# Antibody variants against a sigma-70 region 4 domain

The target is the RNA polymerase sigma-70 region 4 domain-containing protein of Streptomyces carminius.

Target sequence: MPAAYAAFCAPRRDVYTRYVAVRLGCRQLGEELAQAALGDLAMVWSEALQSASPAALAWNLLRSRIAARSSCSRGKGLHRVLPADQADALTLRYRVGVPLGQAADLLGISDREMAALVRTALRGLTDPACIS

Starting Fv, numbered sequentially along each chain: VH: EVKLHQSGAELVNPGASVKISCKAPGYTSIIFAMEWVKQRPGHGLEWIGEIAMSSGFANYNEKFKDKATFTADTSSNTAYMQLSSLTSDDSAVYYCAKTNVLYWGQGTTVTVSS VL: DIELTQSPSSMYASLGERVTITCKASQDIDLLLNWFQQKPGKSPKTLIYHADDLADGVPSRFSGSGSGQDYSLIISSLEFEDMGIYYCLQFFQEPNTFGGGTKLELK

Folding the sequences together gives this model.
């Protein structure tokens, strides 16, 4: 229980911080919201272990913390012009700068699903309707 | 027409270091990664790695992690690759390319003298 | 590392001929594959991205197809300007890797 939770959180704390920092432009919020989301996960750890993907559940807790802190979080940058999953994929891959496999693990999806998100998102950004 | 501009050719001594620049024009893309590629006759094209311009975070091909170091200056849209401890095997043309190798720079020839 | 095997390594073709160049990956790469052309003394130029999307400014005689491990670049009617070396690149799994190249020469 505490060991499994700690092992899950250890590799995620830094990258969650970096994701929030990139998305909100503030490292201190990154640290605060990453810790808060992992704290939320501790409260539901048993349910997370029985879920289809503890990583996906944890990621959704992080999204909830971002949404609660900022009324405009989904309306900024990539999240203004792309569906949330696609915006997260591009943010992790190209703004935070993590490899595709690590980004897939963070989102709790397969590498194939991540590849599809990245491919679709990049096509969406080159669409004149999305650019103008 | 290619919009990425790389620094000029380098002739360097073994054991030295060299720093290659790659400048992109002003562009409002929300995502911006700079890729680096090595080309030698008989060895084809090799991906060295990439750097996310907004965060400065770099991902290296393991083969090059002790050879190449990437940095970025977002205010000038310029990426840099430093090659260290140069040997004759490092003599090559080095390219930069924008996100997923969509646009290529003109190349920078590095020649390591013997 | 994902290995990309291009075939043929070189070929001769006549003007107007349909040319097919293949790129086989050592595992599924789920359409994350680009094609490039390099003419002598020049930097590579992107032709096809995401297996089948034609890059801006590239003539419509070029097309890409494939899925899984097997991908093809097709030139429907060869023109003089199409001579050069063609490469594939996968970016599904790091390190990104290139195929060995296919040299296309006029017969």
């Amino acid at each position: 229980m505490p060991a499994a939770y700690a092992a899950f959180c250890a590799p995620r704390r830094d990258v969650y911080t970096r994701y929030v920092a990139v998305r909100l432009g503030c490292r201190q919020l990154g640290e605060e919201l990453a810790q808060a989301a992992l704290g939320d996960l501790a409260m539901v750890w048993s349910e997370a272990l029985q879920s289809a993907s503890p990583a996906a559940l944890a990621w959704n807790l992080l999204r909830s913390r971002i949404a609660a802190r900022s009324s405009c979080s989904r309306g900024k940058g990539l999240h203004r012009v792309l569906p949330a999953d696609q915006a997260d994929a591009l943010t992790l891959r190209y703004r935070v700068g993590v490899p595709l496999g690590q980004a897939a693990d963070l989102l709790g999806i397969s590498d194939r699903e991540m590849a599809a998100l990245v491919r679709t998102a990049l096509r969406g950004l080159t669409d004149p309707a999305c650019i103008s | 027409e290619v919009k990425l501009h790389q620094s000029g050719a380098e002739l360097v001594n073994p054991g030295a270091s060299v720093k290659i620049s790659c400048k992109a024009p002003g562009y409002t893309s929300i995502i911006f990664a700079m890729e680096w590629v090595k080309q030698r006759p008989g060895h084809g094209l090799e991906w060295i790695g990439e750097i996310a311009m907004s965060s400065g975070f770099a991902n290296y091909n393991e083969k090059f992690k002790d050879k190449a170091t990437f940095t970025a200056d977002t205010s000038s849209n310029t990426a840099y690759m430093q090659l260290s401890s140069l040997t004759s095997d490092d003599s090559a043309v080095y390219y930069c390319a924008k996100t997923n190798v969509l646009y290529w720079g003109q190349g920078t020839t590095v020649t390591v003298s013997s | 590392d994902i290995e990309l095997t291009q075939s043929p390594s070189s070929m001769y073709a006549s003007l107007g001929e349909r040319v097919t160049i293949t790129c086989k990956a050592s595992q599924d790469i789920d359409l994350l594959l680009n094609w490039f052309q390099q003419k002598p003394g020049k930097s590579p130029k992107t032709l096809i991205y995401h297996a089948d999307d034609l890059a801006d400014g590239v003539p419509s005689r070029f097309s890409g197809s494939g899925s899984g491990q097997d991908y093809s670049l097709i030139i429907s009617s060869l023109e003089f300007e199409d001579m050069g070396i063609y490469y594939c690149l996968q970016f599904f799994q790091e390190p990104n890797t290139f195929g060995g190249g296919t040299k296309l020469e006029l017969k």

All structures here are computed, and every effect on binding is a prediction rather than a measurement.

## CDR-H1 and CDR-H2

The first variant combines VH I31L and N59F, and the modelled interface deteriorates sharply. In the parent sequence, VH Ile31 lies against target Leu78, Leu90, Tyr94 and Leu125, while VH Asn59 hydrogen-bonds to the backbone of target Gly97. Leucine branches differently and phenylalanine cannot make that bond, but the variant has no reliable placement from which to judge either edit.

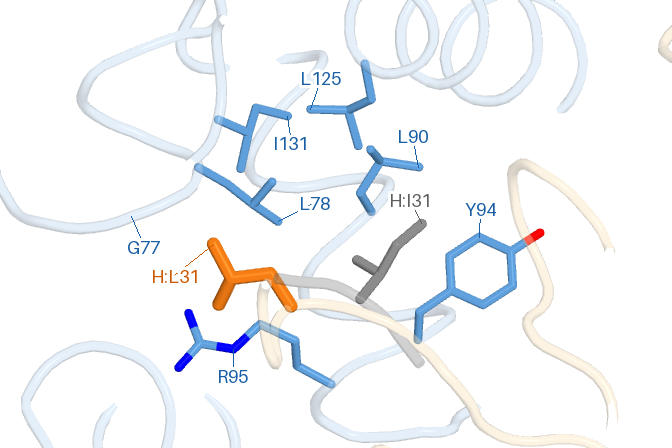
VH I31L is shown near target Leu78, Leu90, Tyr94 and Leu125, with the old side chain gray, the new one orange and target residues blue. Each close-up shows one of several predicted models, with close polar atoms joined by dashes; only those that persist from model to model count as bonds in the text.

VH E50F with F57I is predicted to be very harmful. VH Glu50 forms a salt bridge with target Arg93, and VH Phe57 covers target Gly97. The variant cannot be docked with confidence, though removing the arginine's acidic partner is a plausible cause.

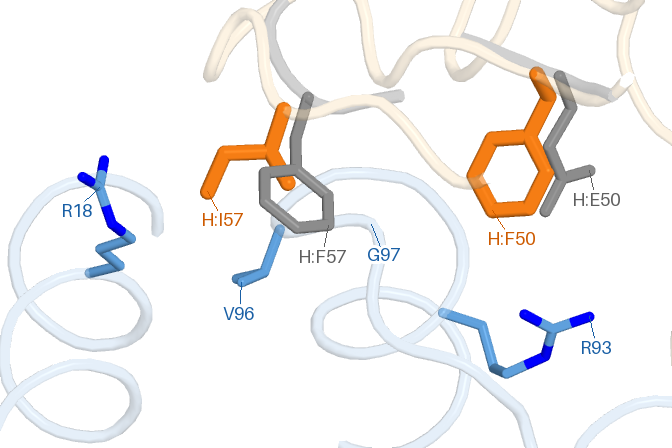
VH E50F and F57I are shown with target Arg18, Arg93, Val96 and Gly97.

## The VL loops and the rim of the site

With VL D30Y and N96K, the modelled interface improves greatly, and this variant becomes the parent sequence. VL Tyr30 gives up the aspartate's salt bridge to target Arg112 but lies against both Arg112 and Ala115, a surface that may suit a flat ring. VL His50 and Asp52 also gain polar contacts with target Arg119. VL Lys96 replaces an asparagine that had no stable contact and brings positive charge near target Arg93, which offers no obvious explanation for the gain.

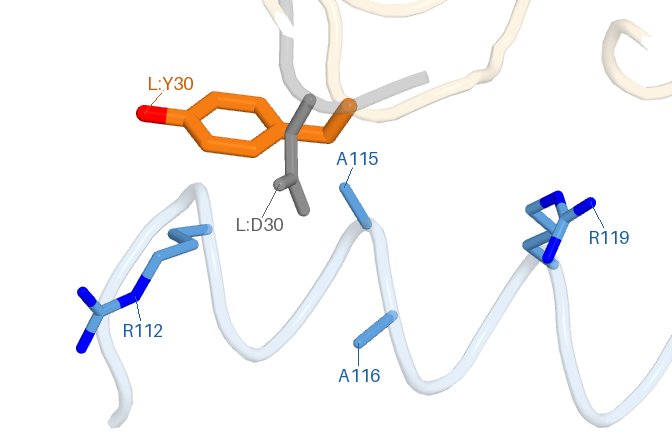
VL D30Y is shown with target Arg112, Ala115, Ala116 and Arg119.

VL Y30R together with D52K is predicted to do severe harm, and no dependable binding geometry emerges. The edits remove the ring beside target Arg112 and the acid paired with target Arg119. Both add positive charge opposite an arginine-rich helix, so repulsion is a reasonable inference.

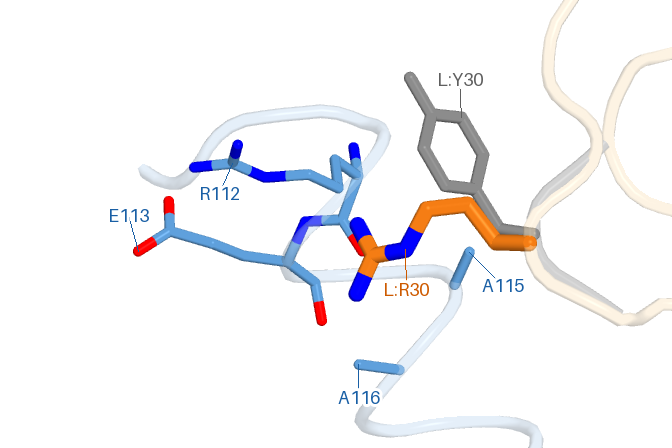
VL Y30R, laid onto the parent's pose, is shown with target Arg112, Glu113, Ala115 and Ala116.

The pair VH F57N and VL D53E is predicted to be harmless but brings no gain, so the parent sequence stays. VH Asn57 exchanges the ring's contacts with target Arg18 and Gly97 for a hydrogen bond to the Gly97 backbone. VL Glu53 still touches target Arg123, without the aspartate's salt bridge. Neither original side chain appears indispensable.

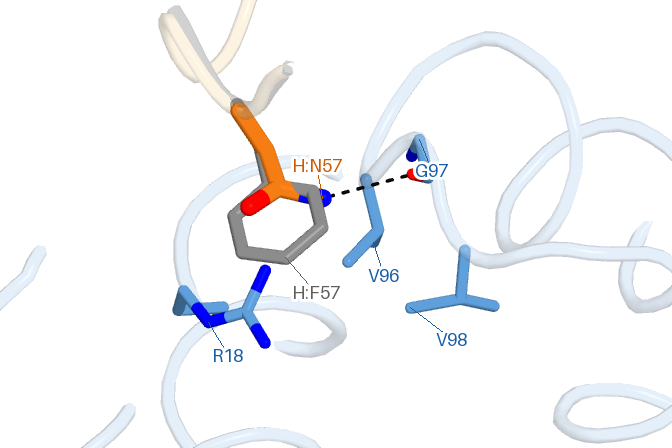
VH F57N is shown with target Arg18, Val96, Gly97 and Val98.

The modelled interface deteriorates markedly under VH Y27V and L102F. VH Tyr27 rests on target Ala129 and VH Leu102 grazes target Ile131, whereas neither replacement holds a contact. VH Asn100 also loses its hydrogen bond to target Tyr94, and CDR-H2 loses some packing. These peripheral residues may help to position the loops.

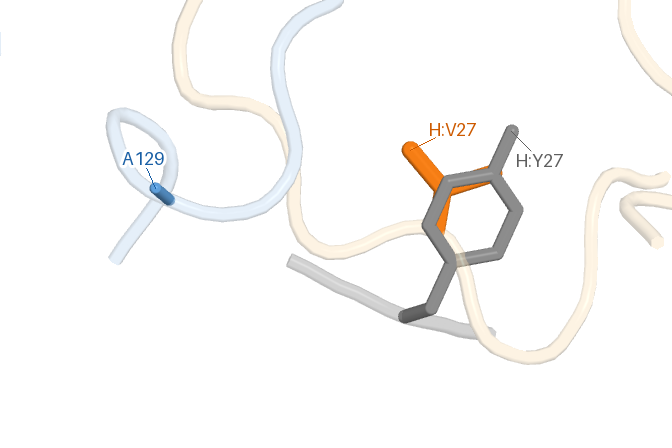
VH Y27V is shown with target Ala129.

## VH position 33 and CDR-L1

VH A33Q alone is predicted to be helpful and joins the parent sequence. The alanine only brushes target Tyr94, while the longer glutamine packs against it and hydrogen-bonds to the backbone of target Arg93. A neutral amide seems well suited to reaching this backbone without adding charge beside the arginine.

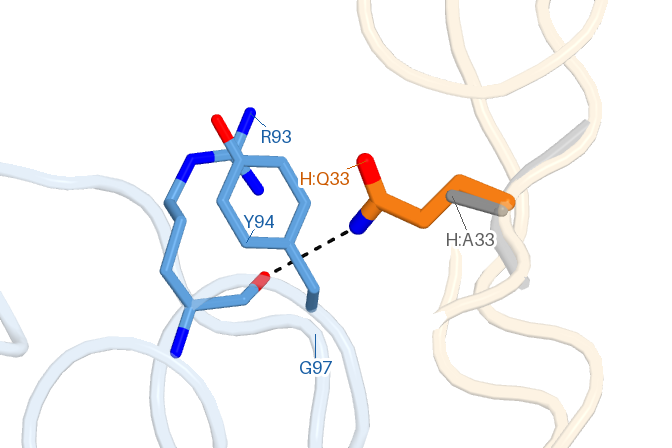
VH A33Q is shown with target Arg93, Tyr94 and Gly97.

Combining VH Q33K with VL Y30W is predicted to be strongly harmful. VH Lys33 keeps the glutamine's contacts but puts like charge beside target Arg93, whose salt bridge to VH Glu50 disappears. VL Trp30 touches target Arg112 and Ala115 as tyrosine does. The lysine is therefore the likelier cause, although the tryptophan is not tested separately.

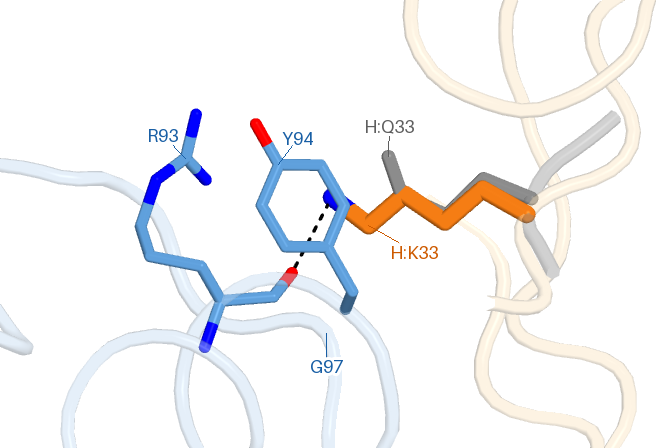
VH Q33K is shown with target Arg93, Tyr94 and Gly97.

VL Y30F and Y49N leave the modelled interface about as good as before and are not retained. VL Phe30 preserves the contacts with target Arg112 and Ala115, suggesting that the tyrosine hydroxyl matters little. In the VL framework, Asn49 forfeits only a marginal contact with target Thr126.

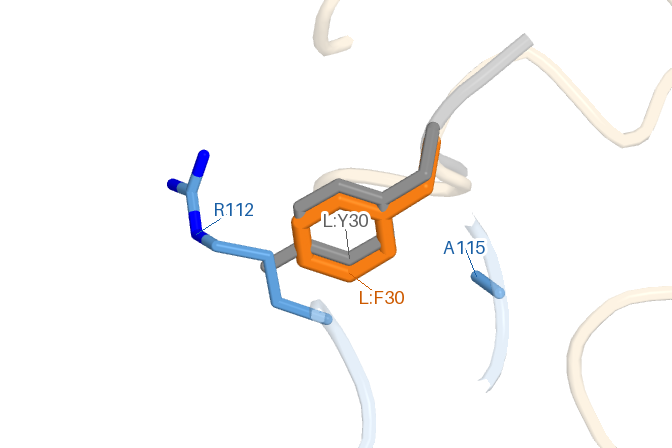
VL Y30F is shown with target Arg112 and Ala115.

The single edit VL L32V causes a large deterioration in the modelled interface. Leucine reaches target Ala115 and Arg119, but the shorter valine scarcely meets Ala115. Contacts between CDR-H2 and target residues 95 to 97 also rearrange, so the leucine may help to seat the whole Fv.

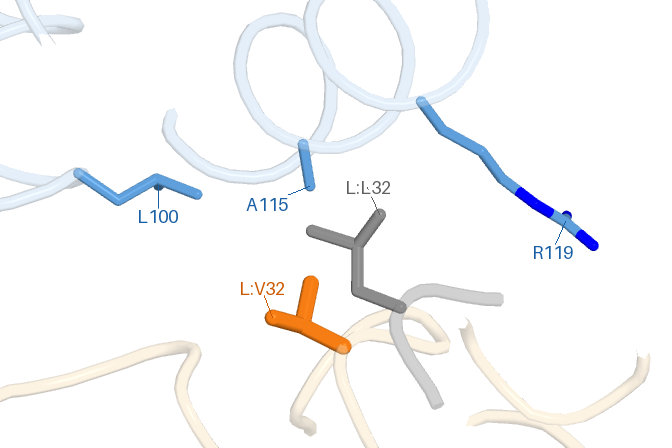
VL L32V is shown with target Leu100, Ala115 and Arg119.

## Around target Arg93 and the Arg112–Arg123 helix

VH I30L with VL E94L is predicted to be helpful, and both edits enter the parent sequence. VH Leu30 remains against target Gly77 and Leu78, although a backbone hydrogen bond to target Arg95 is lost. VL Leu94 replaces a salt bridge to target Arg93 with packing on that residue, and still contacts target Pro99. Nonpolar contact may suit this spot while VH Glu50 balances the arginine's charge, but neither edit can be credited alone.

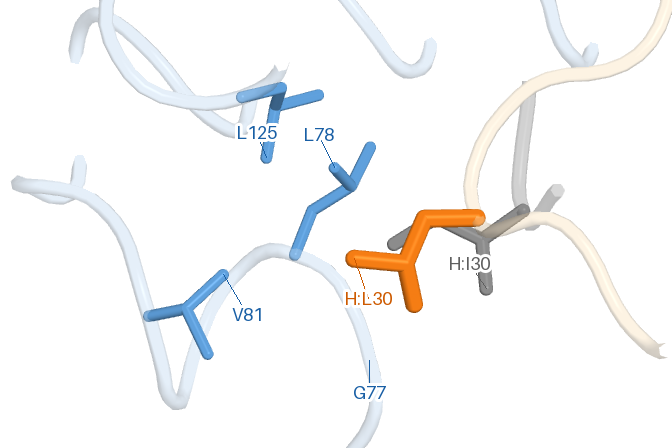
VH I30L is shown with target Gly77, Leu78, Val81 and Leu125.

Under VL Y30D and D53E, the modelled interface deteriorates. VL Asp30 regains its salt bridge to target Arg112, and VL Glu53 keeps the one to target Arg123, yet VL His50 and Asp52 lose their polar contacts with target Arg119. Since D53E is tolerated in an earlier pairing, loss of the ring is the more probable cause.

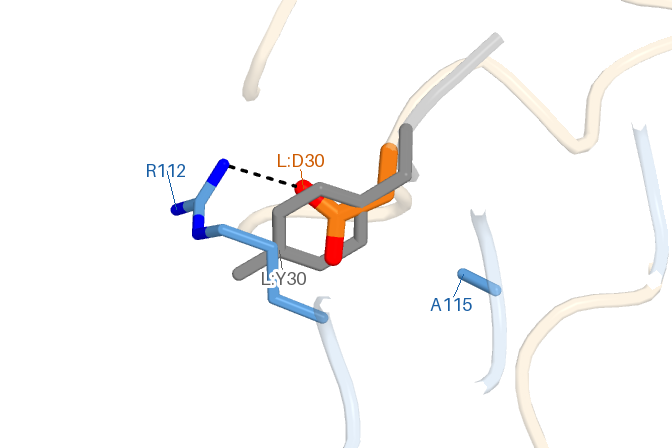
VL Y30D is shown with target Arg112 and Ala115.

VL F92A is predicted to be harmless, though without benefit, and the parent sequence keeps phenylalanine. The ring contacts target Leu100, Asp111 and Ala115, whereas alanine only skims Leu100. Gains elsewhere, including a salt bridge from VL Asp28 to target Arg112, may offset the loss.

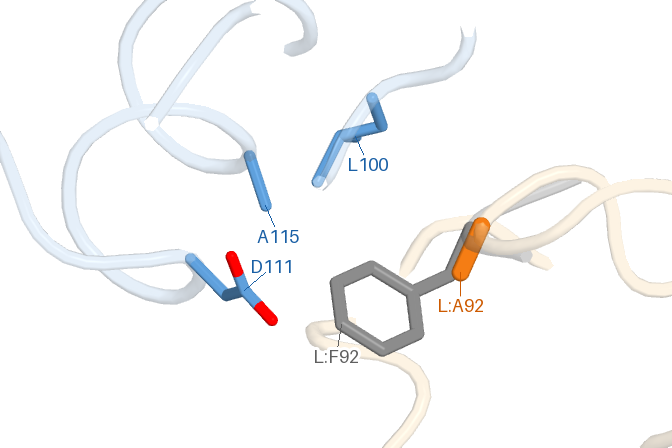
VL F92A is shown with target Leu100, Asp111 and Ala115.

Considerable harm is predicted for VL L31E with L94Y. VL Glu31 turns packing on target Arg119 into a salt bridge, and VL Tyr94 adds a hydrogen bond to target Arg93 while retaining the leucine's contacts. These local changes do not explain the result. CDR-H2, however, loses contacts along target residues 95 to 97, perhaps because the bulkier tyrosine crowds that region.

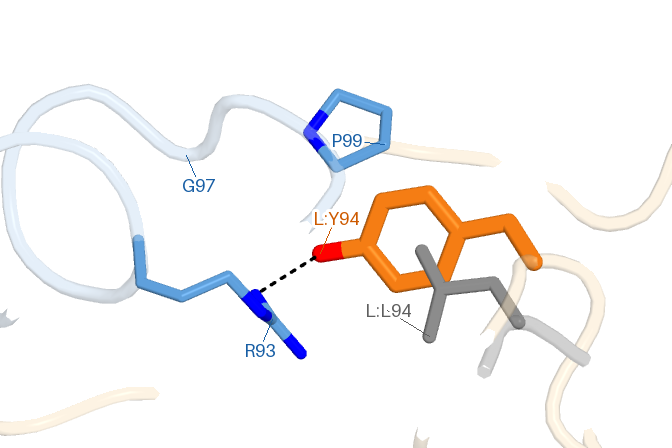
VL L94Y is shown with target Arg93, Gly97 and Pro99.

On its own, VH E50D is predicted to be harmful. Aspartate keeps the charge but is one methylene shorter, and the salt bridge to target Arg93 dwindles to a glancing contact. Reach appears to matter here as well as charge.

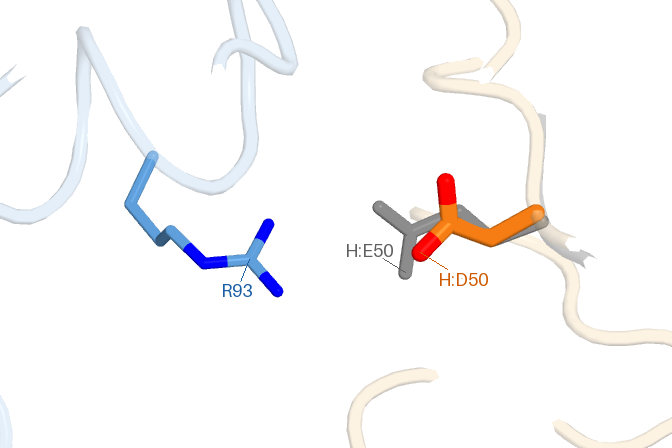
VH E50D is shown with target Arg93.

With VL L32F and H50E, the modelled interface deteriorates. VL Phe32 keeps contact with target Ala115 but trades Arg119 for Leu100 and Val118. VL Glu50 gains a salt bridge to target Arg123 while losing the histidine's packing and backbone hydrogen bond at Arg119. Both positions thus withdraw from Arg119, which may outweigh the new contacts.

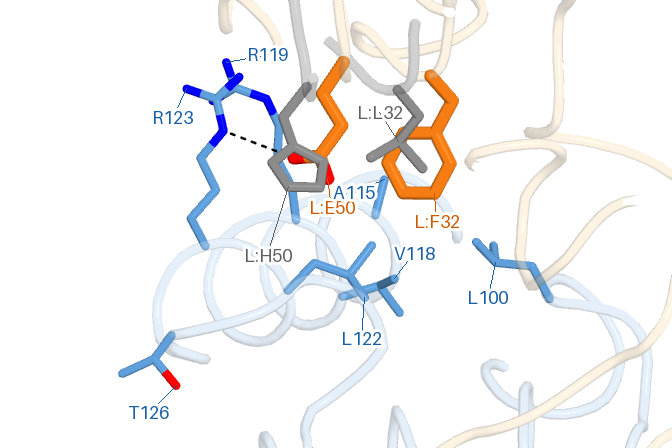
VL L32F and H50E are shown with target Leu100, Ala115, Val118, Arg119, Leu122, Arg123 and Thr126.

## The interface as a whole

The best design carries VH I30L and A33Q with VL D30Y, E94L and N96K. Its interface is modelled with confidence and is predicted to be much better than the starting one.

Final sequence: VH: EVKLHQSGAELVNPGASVKISCKAPGYTSLIFQMEWVKQRPGHGLEWIGEIAMSSGFANYNEKFKDKATFTADTSSNTAYMQLSSLTSDDSAVYYCAKTNVLYWGQGTTVTVSS VL: DIELTQSPSSMYASLGERVTITCKASQDIYLLLNWFQQKPGKSPKTLIYHADDLADGVPSRFSGSGSGQDYSLIISSLEFEDMGIYYCLQFFQLPKTFGGGTKLELK

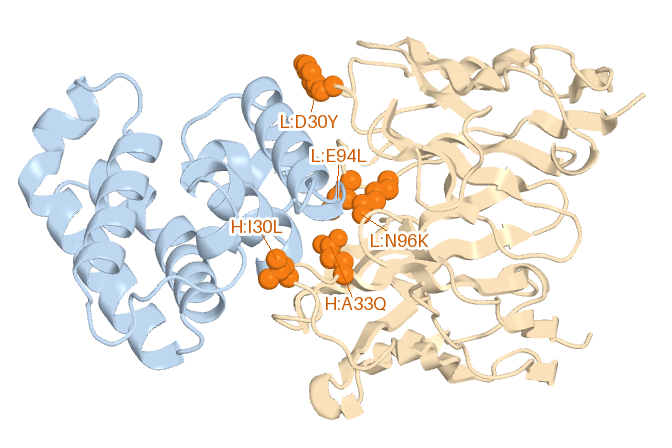
The final complex is shown with the target pale blue, the binder pale orange and side chains that differ from the start as orange spheres.

Around target Arg93 and Tyr94, the predictions favor glutamate at VH 50 for its reach and glutamine at VH 33 for a neutral hydrogen bond. The best design also keeps asparagines at VH 59 and 100 to bond with target Gly97 and Tyr94. On less direct evidence, aliphatic residues suit VH 30 and 31 against target Leu78, and VL 94 against target Pro99.

Along the target helix from Arg112 to Arg123, the predictions favor tyrosine or phenylalanine at VL 30 and leucine at VL 32, with VL His50 and Asp52 engaging target Arg119. VH 57 and VL 49, 53 and 92 appear more tolerant.

The predictions argue against shortening VH 50 or VL 32 and, from paired edits, against positive charge at VH 33, VL 30 or VL 52. VL Lys96 shows that a nearby like charge can be tolerated. Conversely, new salt bridges to the target's arginines do not ensure better predicted binding when packing or hydrogen bonds are lost with them.